# Minibinder design review: a PepSY-like protein

The target is a putative beta-lactamase-inhibitor-like PepSY-like domain-containing protein from Bacteroidota.

Target sequence: MKKIMLVLACVMMTIGIQAKDVVTKVTVEELPEKAQKFIKEHFQAVQVKSVMQETDEDGVIEYTVRLKDKTEIEFDMVGAWNSVLVKKSAMPRFIVPVKVQNAIDKEFANKIIKKVENDGYSFDFDFSDGTEAEINAQGDVTELEIK

Starting binder sequence: QLLLLHPHFSPRRRIRIYYRRLRRRYRRNGGGDEEDERLLAELEAILRRYRARRRRAWRELAGDDDADDDDDD

The two are predicted to dock like this:
Amino acid sequence: MKKIMLVLACVMMTIGIQAKDVVTKVTVEELPEKAQKFIKEHFQAVQVKSVMQETDEDGVIEYTVRLKDKTEIEFDMVGAWNSVLVKKSAMPRFIVPVKVQNAIDKEFANKIIKKVENDGYSFDFDFSDGTEAEINAQGDVTELEIK
Amino acid sequence: QLLLLHPHFSPRRRIRIYYRRLRRRYRRNGGGDEEDERLLAELEAILRRYRARRRRAWRELAGDDDADDDDDD
Repeated sequence: MKKIMLVLACVMMTIGIQAKDVVTKVTVEELPEKAQKFIKEHFQAVQVKSVMQETDEDGVIEYTVRLKDKTEIEFDMVGAWNSVLVKKSAMPRFIVPVKVQNAIDKEFANKIIKKVENDGYSFDFDFSDGTEAEINAQGDVTELEIK
Repeated sequence: QLLLLHPHFSPRRRIRIYYRRLRRRYRRNGGGDEEDERLLAELEAILRRYRARRRRAWRELAGDDDADDDDDD
């Protein structure tokens, strides 16, 4: 019951907000320092192509960074990463906790990571072969779909 | 945990997380739940509109030199 009401509230907010969101192009220097540090630490060999900022009417900000190798990185308003999608380059090893990386090395050694999403509690991996996995911060695989 | 307790999550991110969790529940239950199918379709439509809006904004703000990004699968 409460879970359904939360989803409905989120849907209603999205319907009302989509027409009012403001999207602008910003510079790398306008990113939160945490996001700038993340890019420097994990994507230092790849130049930033452009940065897009989306601001809703409540002032909630989301940033999207595209790199010249077609990598796409999403950050929240405090600079914490939400999503990394790679196209041509390998997914950086150290964007997730060491226990999660160990689980990837152990359980998914022969698979290529295309996307990682961070929901604040766990990490969702999309692999190039269509496999999907959810791994919590302790390195436990909590969801798995193999193709 | 309750995603509404994360005030810096964008509506798009909240919808994406809810969609993923509902889809997993639906698949674990073997599919066929019409209420879940209907809600999944609604969430997919919302996410599709976000993706279309973001593609349009990216094209307008970055120009036609981003044509290579349209090769995304």

All structures and outcomes here are computational predictions of the interface, not measurements.

## H8Y

Relative to the parent sequence, H8Y makes the predicted interaction neither stronger nor weaker. The binder's loop histidine rests against target D76 and M77, and tyrosine extends that contact to V78. Elsewhere, binder R54 loses its salt bridge to target E54. A level result leaves the parent sequence in place.

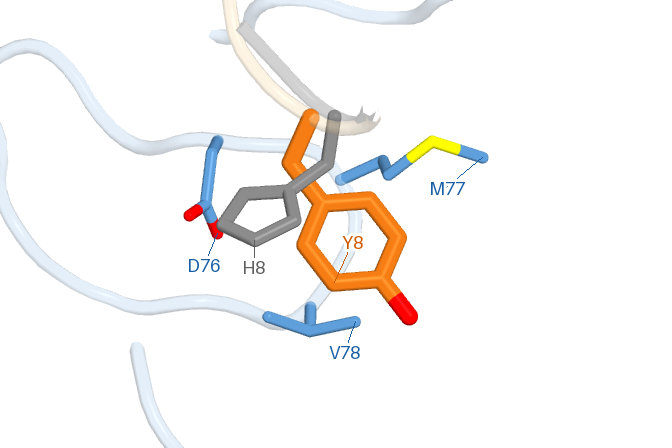
H8Y, with the old side chain gray, the new one orange, and target D76, M77 and V78 blue. Throughout, dashed lines are the polar contacts of just the one model drawn; only those that persist from model to model count as bonds in the text.

## H8R

When H8R is applied, binding should persist unchanged. Arginine lies against target M77 and V78 without pairing with D76, so its charge finds no evident use. Binder P11 also picks up target I17, to no net benefit.

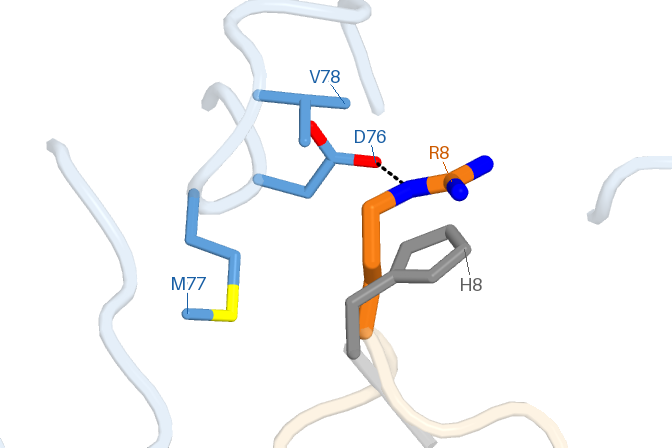
H8R beside target D76, M77 and V78.

## R24N

Grafting R24N onto the parent sequence leaves its modelled grip unchanged. This first-helix position trades a salt bridge with target D124 for a hydrogen bond to E134 and still touches E143. Binder R27 gains a bridge to target E132 while binder R54 loses its bridge to target E54, so the exchanges may cancel.

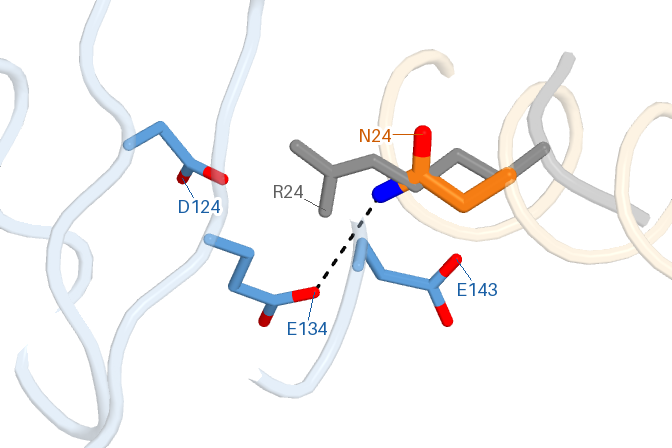
R24N with target D124, E134 and E143.

## L2F+R20F

For the L2F+R20F mutant, binding is expected to decrease, and the pair is dropped. Binder R20 forms salt bridges with target E117, D119 and D124, whereas phenylalanine holds no lasting contact there. Position 2 stays off the target either way. Removing a positive charge from an acidic cluster is the likelier cause, though neither mutation is tested alone.

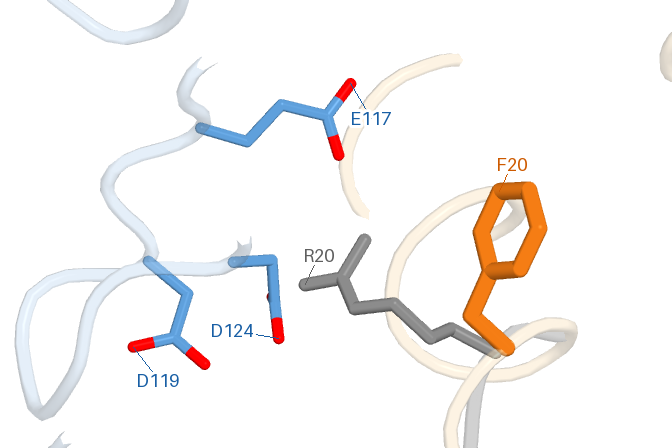
R20F near target E117, D119 and D124.

## R53V

R53V makes the computed interaction neither stronger nor weaker than that of the parent sequence. In the second helix, arginine touches target Q18 and bridges to D21 and E54. Valine gives all this up, while binder H8 gains target V78 and binder L39 gains target M5. Some salt bridges are apparently dispensable.

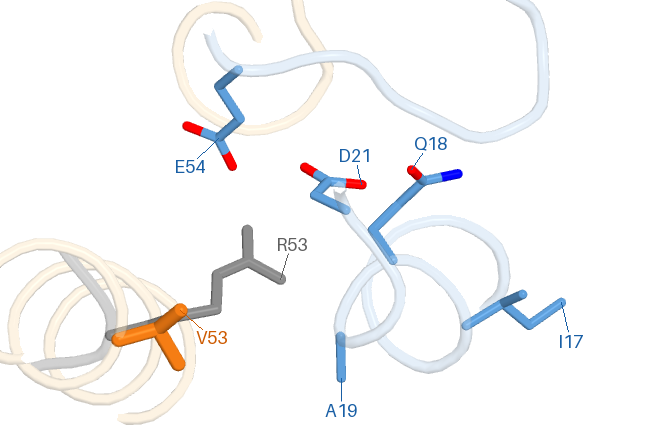
R53V with target Q18, D21 and E54.

## D68N

With D68N applied, contact with the target should stay as it is. Neither side chain engages the target steadily from this spot in the binder's acidic tail, which may be why removing the charge matters little.

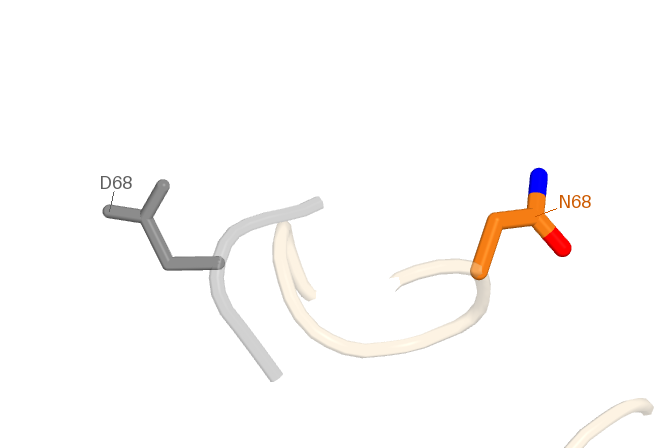
D68N, with the old binder overlaid on the new pose and no target residue close enough to draw.

## R28E+L43I

Adding R28E+L43I to the parent sequence loosens its predicted grip, and neither mutation is kept. Binder R28 loses its salt bridge to target E143, and position 43 goes from grazing target V11 to resting on C10. The binder also shifts, bringing its Y18 against target M13 and its Y50 to target I17 and E54. Reversing a charge beside an acidic surface plausibly hurts, but the effects cannot be separated.

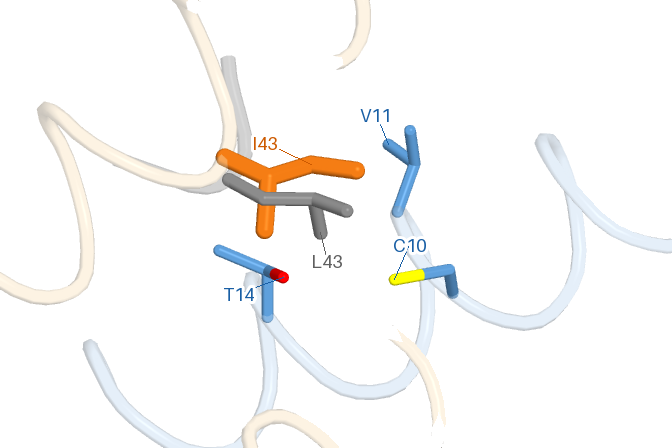
L43I beside target C10, V11 and T14.

## H8K

In the H8K mutant, binding is expected to stay level. Lysine only brushes target D76 and V78, giving up histidine's packing against D76 and M77. Together with the tyrosine and arginine mutants, this suggests a tolerant loop position.

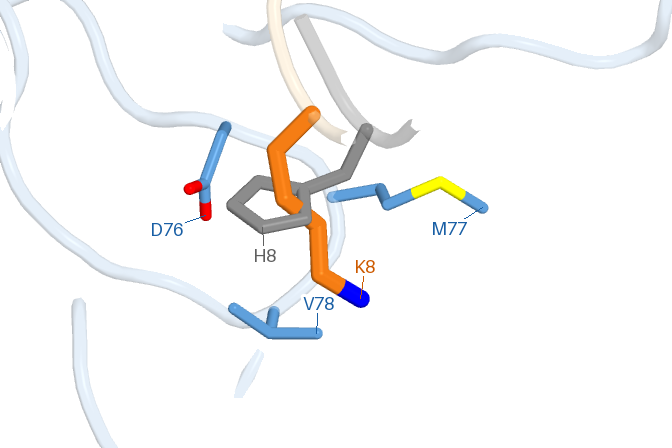
H8K near target D76, M77 and V78.

## D68A

Compared with the parent sequence, D68A neither strengthens nor weakens the modelled interaction. Like aspartate and asparagine, alanine finds no stable partner on the target.

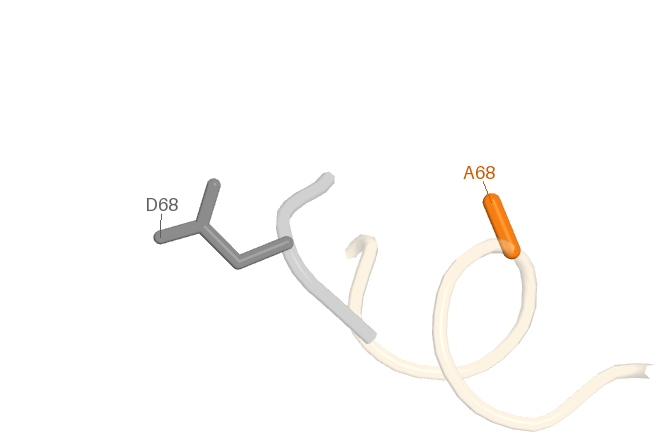
D68A, with the old binder superimposed on the new pose and no target residue within drawing range.

## Y50R+R54P

When Y50R+R54P is applied, binding should weaken sharply, and the pair is discarded. In the parent sequence, Y50 lies against target T14 and Q18, while R54 bridges to target E54 and E74 and hydrogen-bonds to T64. The mutant cannot be placed reliably, so its contacts are unknown. Proline removes the charge and may disrupt the second helix, although losing the tyrosine could also contribute.

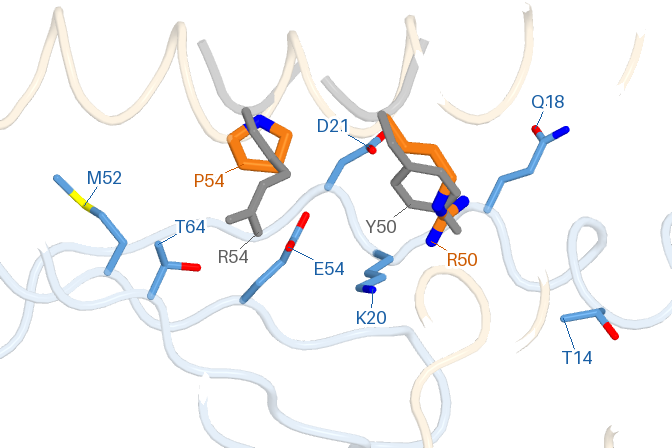
Y50R+R54P with target T14, Q18, E54 and T64.

## R24Q+L39S

Grafting R24Q+L39S onto the parent sequence leaves its computed grip unchanged. Glutamine keeps contact with target E143 but loses the D124 bridge, and serine lets go of target V7. The binder repositions, and new contacts may compensate: its R27, W58 and D64 reach target E132, V51 and S50, respectively. The starting design is still the parent sequence.

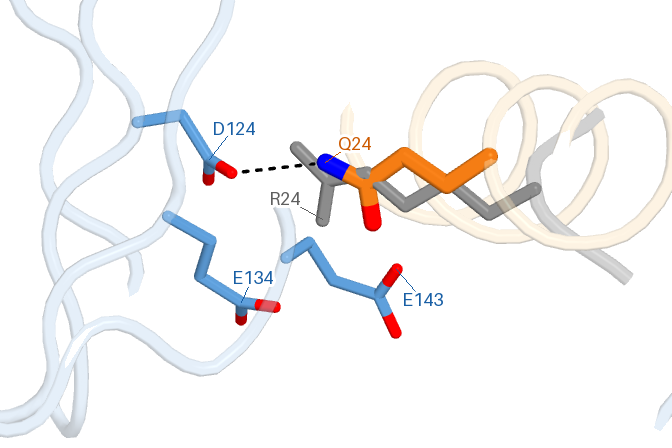
R24Q with target D124, E134 and E143.

## R21K+A62F

With R21K+A62F, binding is expected to increase, and this mutant becomes the parent sequence. Lysine keeps arginine's salt bridge to target D119 and also reaches E134. In the second helix, phenylalanine settles against target K25 and S50, where alanine had no lasting contact. Better charge pairing, the added ring surface or both could explain the gain, since neither mutation is isolated.

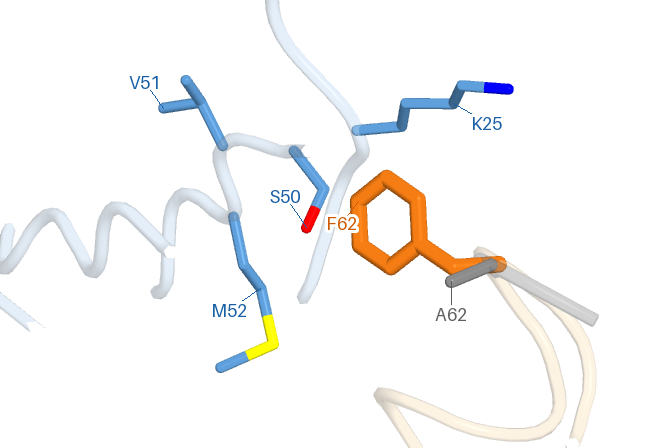
A62F beside target K25, S50, V51 and M52.

## R24W

Relative to the new parent sequence, R24W makes the predicted interaction stronger, and it is carried forward. Arginine here bridges to target D124 and E132. Tryptophan holds D124 through a hydrogen bond and spreads across E132, A133, E134, E143, L144 and E145. Its broad ring and NH donor seem to combine packing and polar contact as asparagine and glutamine do not. Meanwhile, binder R27 moves its bridge from target E145 to E132, binder H8 gains a hydrogen bond to target D76, and binder F9 eases off target D119.

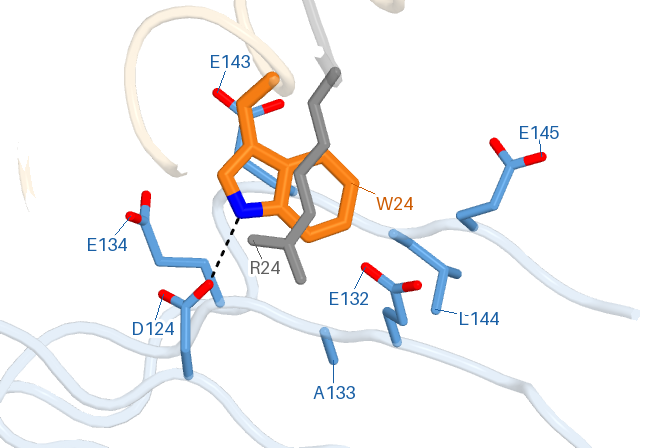
R24W among target D124, E132 to E134 and E143 to E145.

## I46V+R53G

When I46V+R53G is applied, binding should hold steady, so the parent sequence stands. Position 46 moves from target I17 to M13, and glycine loses arginine's hydrogen bond to the backbone of target I17. As with R53V, that arginine appears expendable.

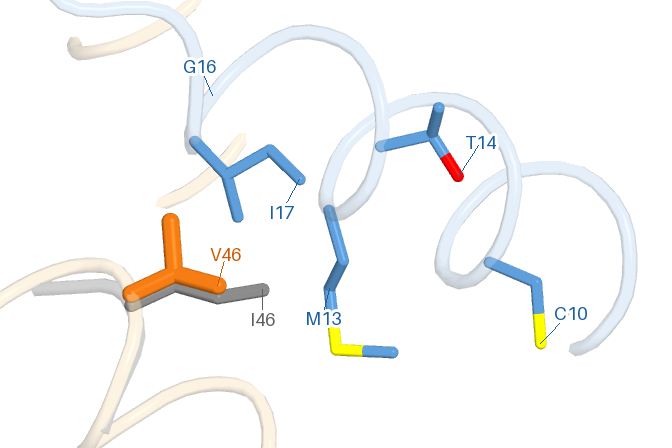
I46V near target M13, T14 and I17.

## A45E

Introducing A45E leaves the modelled grip unchanged. Neither residue makes a sustained target contact from this second-helix position, and a new contact between binder F62 and target V51 brings no clear benefit.

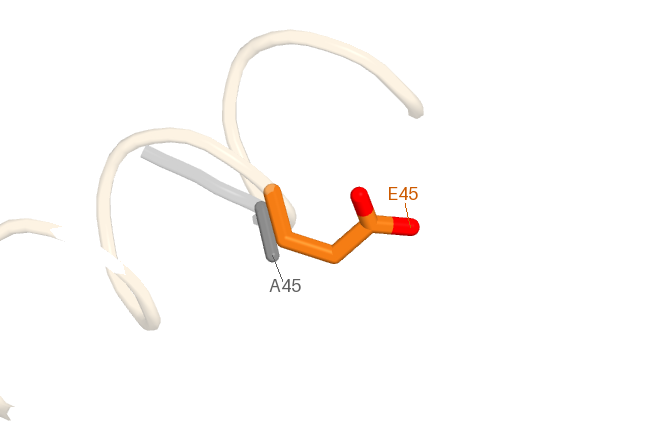
A45E, with no target residue near enough to show.

## S10P+W24F

For S10P+W24F, binding is expected to fall below that of the parent sequence, which is retained. Proline replaces serine's hydrogen bond to target E62 with packing against V60. Phenylalanine still meets target E132, E143 and L144, but covers less surface and cannot hydrogen-bond to D124. The loop's contacts also change, with binder H8 leaving target D76 and M77 as binder H6 and F9 engage target D119. Either mutation could account for the decline.

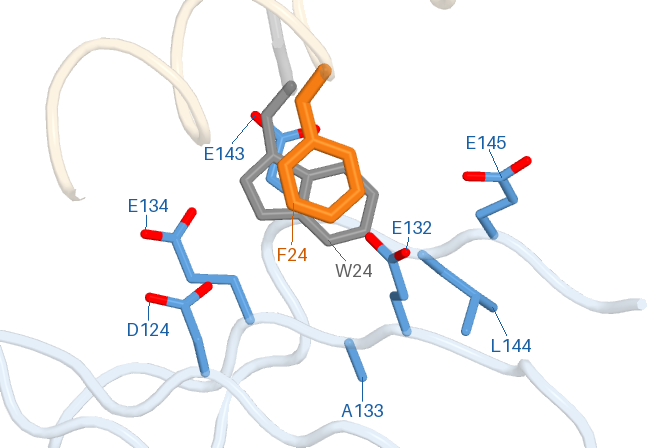
W24F among target D124, E132 to E134 and E143 to E145.

## F9L

F9L makes the predicted interaction neither stronger nor weaker and is not kept. Phenylalanine only skims target V60 and D119, while leucine sits against D76. Binder R13 exchanges a hydrogen bond to the backbone of target N118 for a bridge to E74, and binder H8 loses contacts, so the changes may balance.

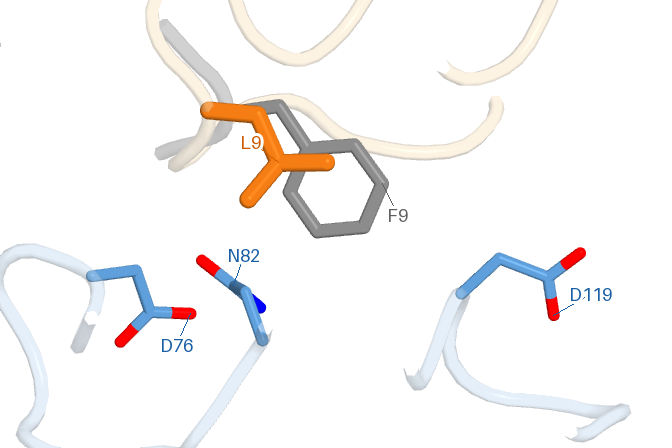
F9L with target D76, N82 and D119.

## R21K+R24W+A62F

The best design carries R21K+R24W+A62F. It is predicted to bind far better than the start, with a confidently modelled interface.

Final binder sequence: QLLLLHPHFSPRRRIRIYYRKLRWRYRRNGGGDEEDERLLAELEAILRRYRARRRRAWRELFGDDDADDDDDD

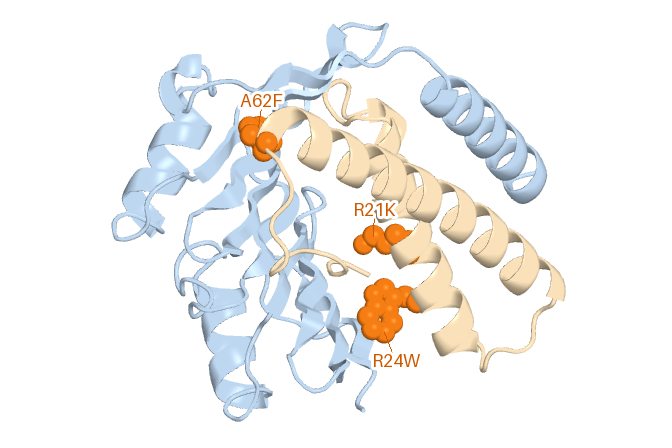
The final complex, with the target pale blue, the binder pale orange and the R21K+R24W+A62F side chains as orange spheres.

The predictions favor a positively charged first helix facing the target's acidic surface. Binder R12 and R16 pair with the target's E62, E74 and E117 patch, binder R20 and K21 with target E117, D119, D124 and E134, and binder R23, R27 and R28 with target E132 and E143. Within that row, position 24 does best as tryptophan, the only gain traced to a single mutation.

On the second helix, the models favor keeping R54 for target E54, E74 and T64, followed by bulky hydrophobic W58, L61 and F62 over the target strands around V23, K25, S50 and M52. Binder positions 8, 9, 45, 46, 53 and 68 tolerate the substitutions tried without gaining from them.

The changes to avoid are inferred from paired mutations: an aromatic in place of binder R20, an acid at 28, proline at 10 or 54, and a smaller ring without a hydrogen-bond donor in place of W24.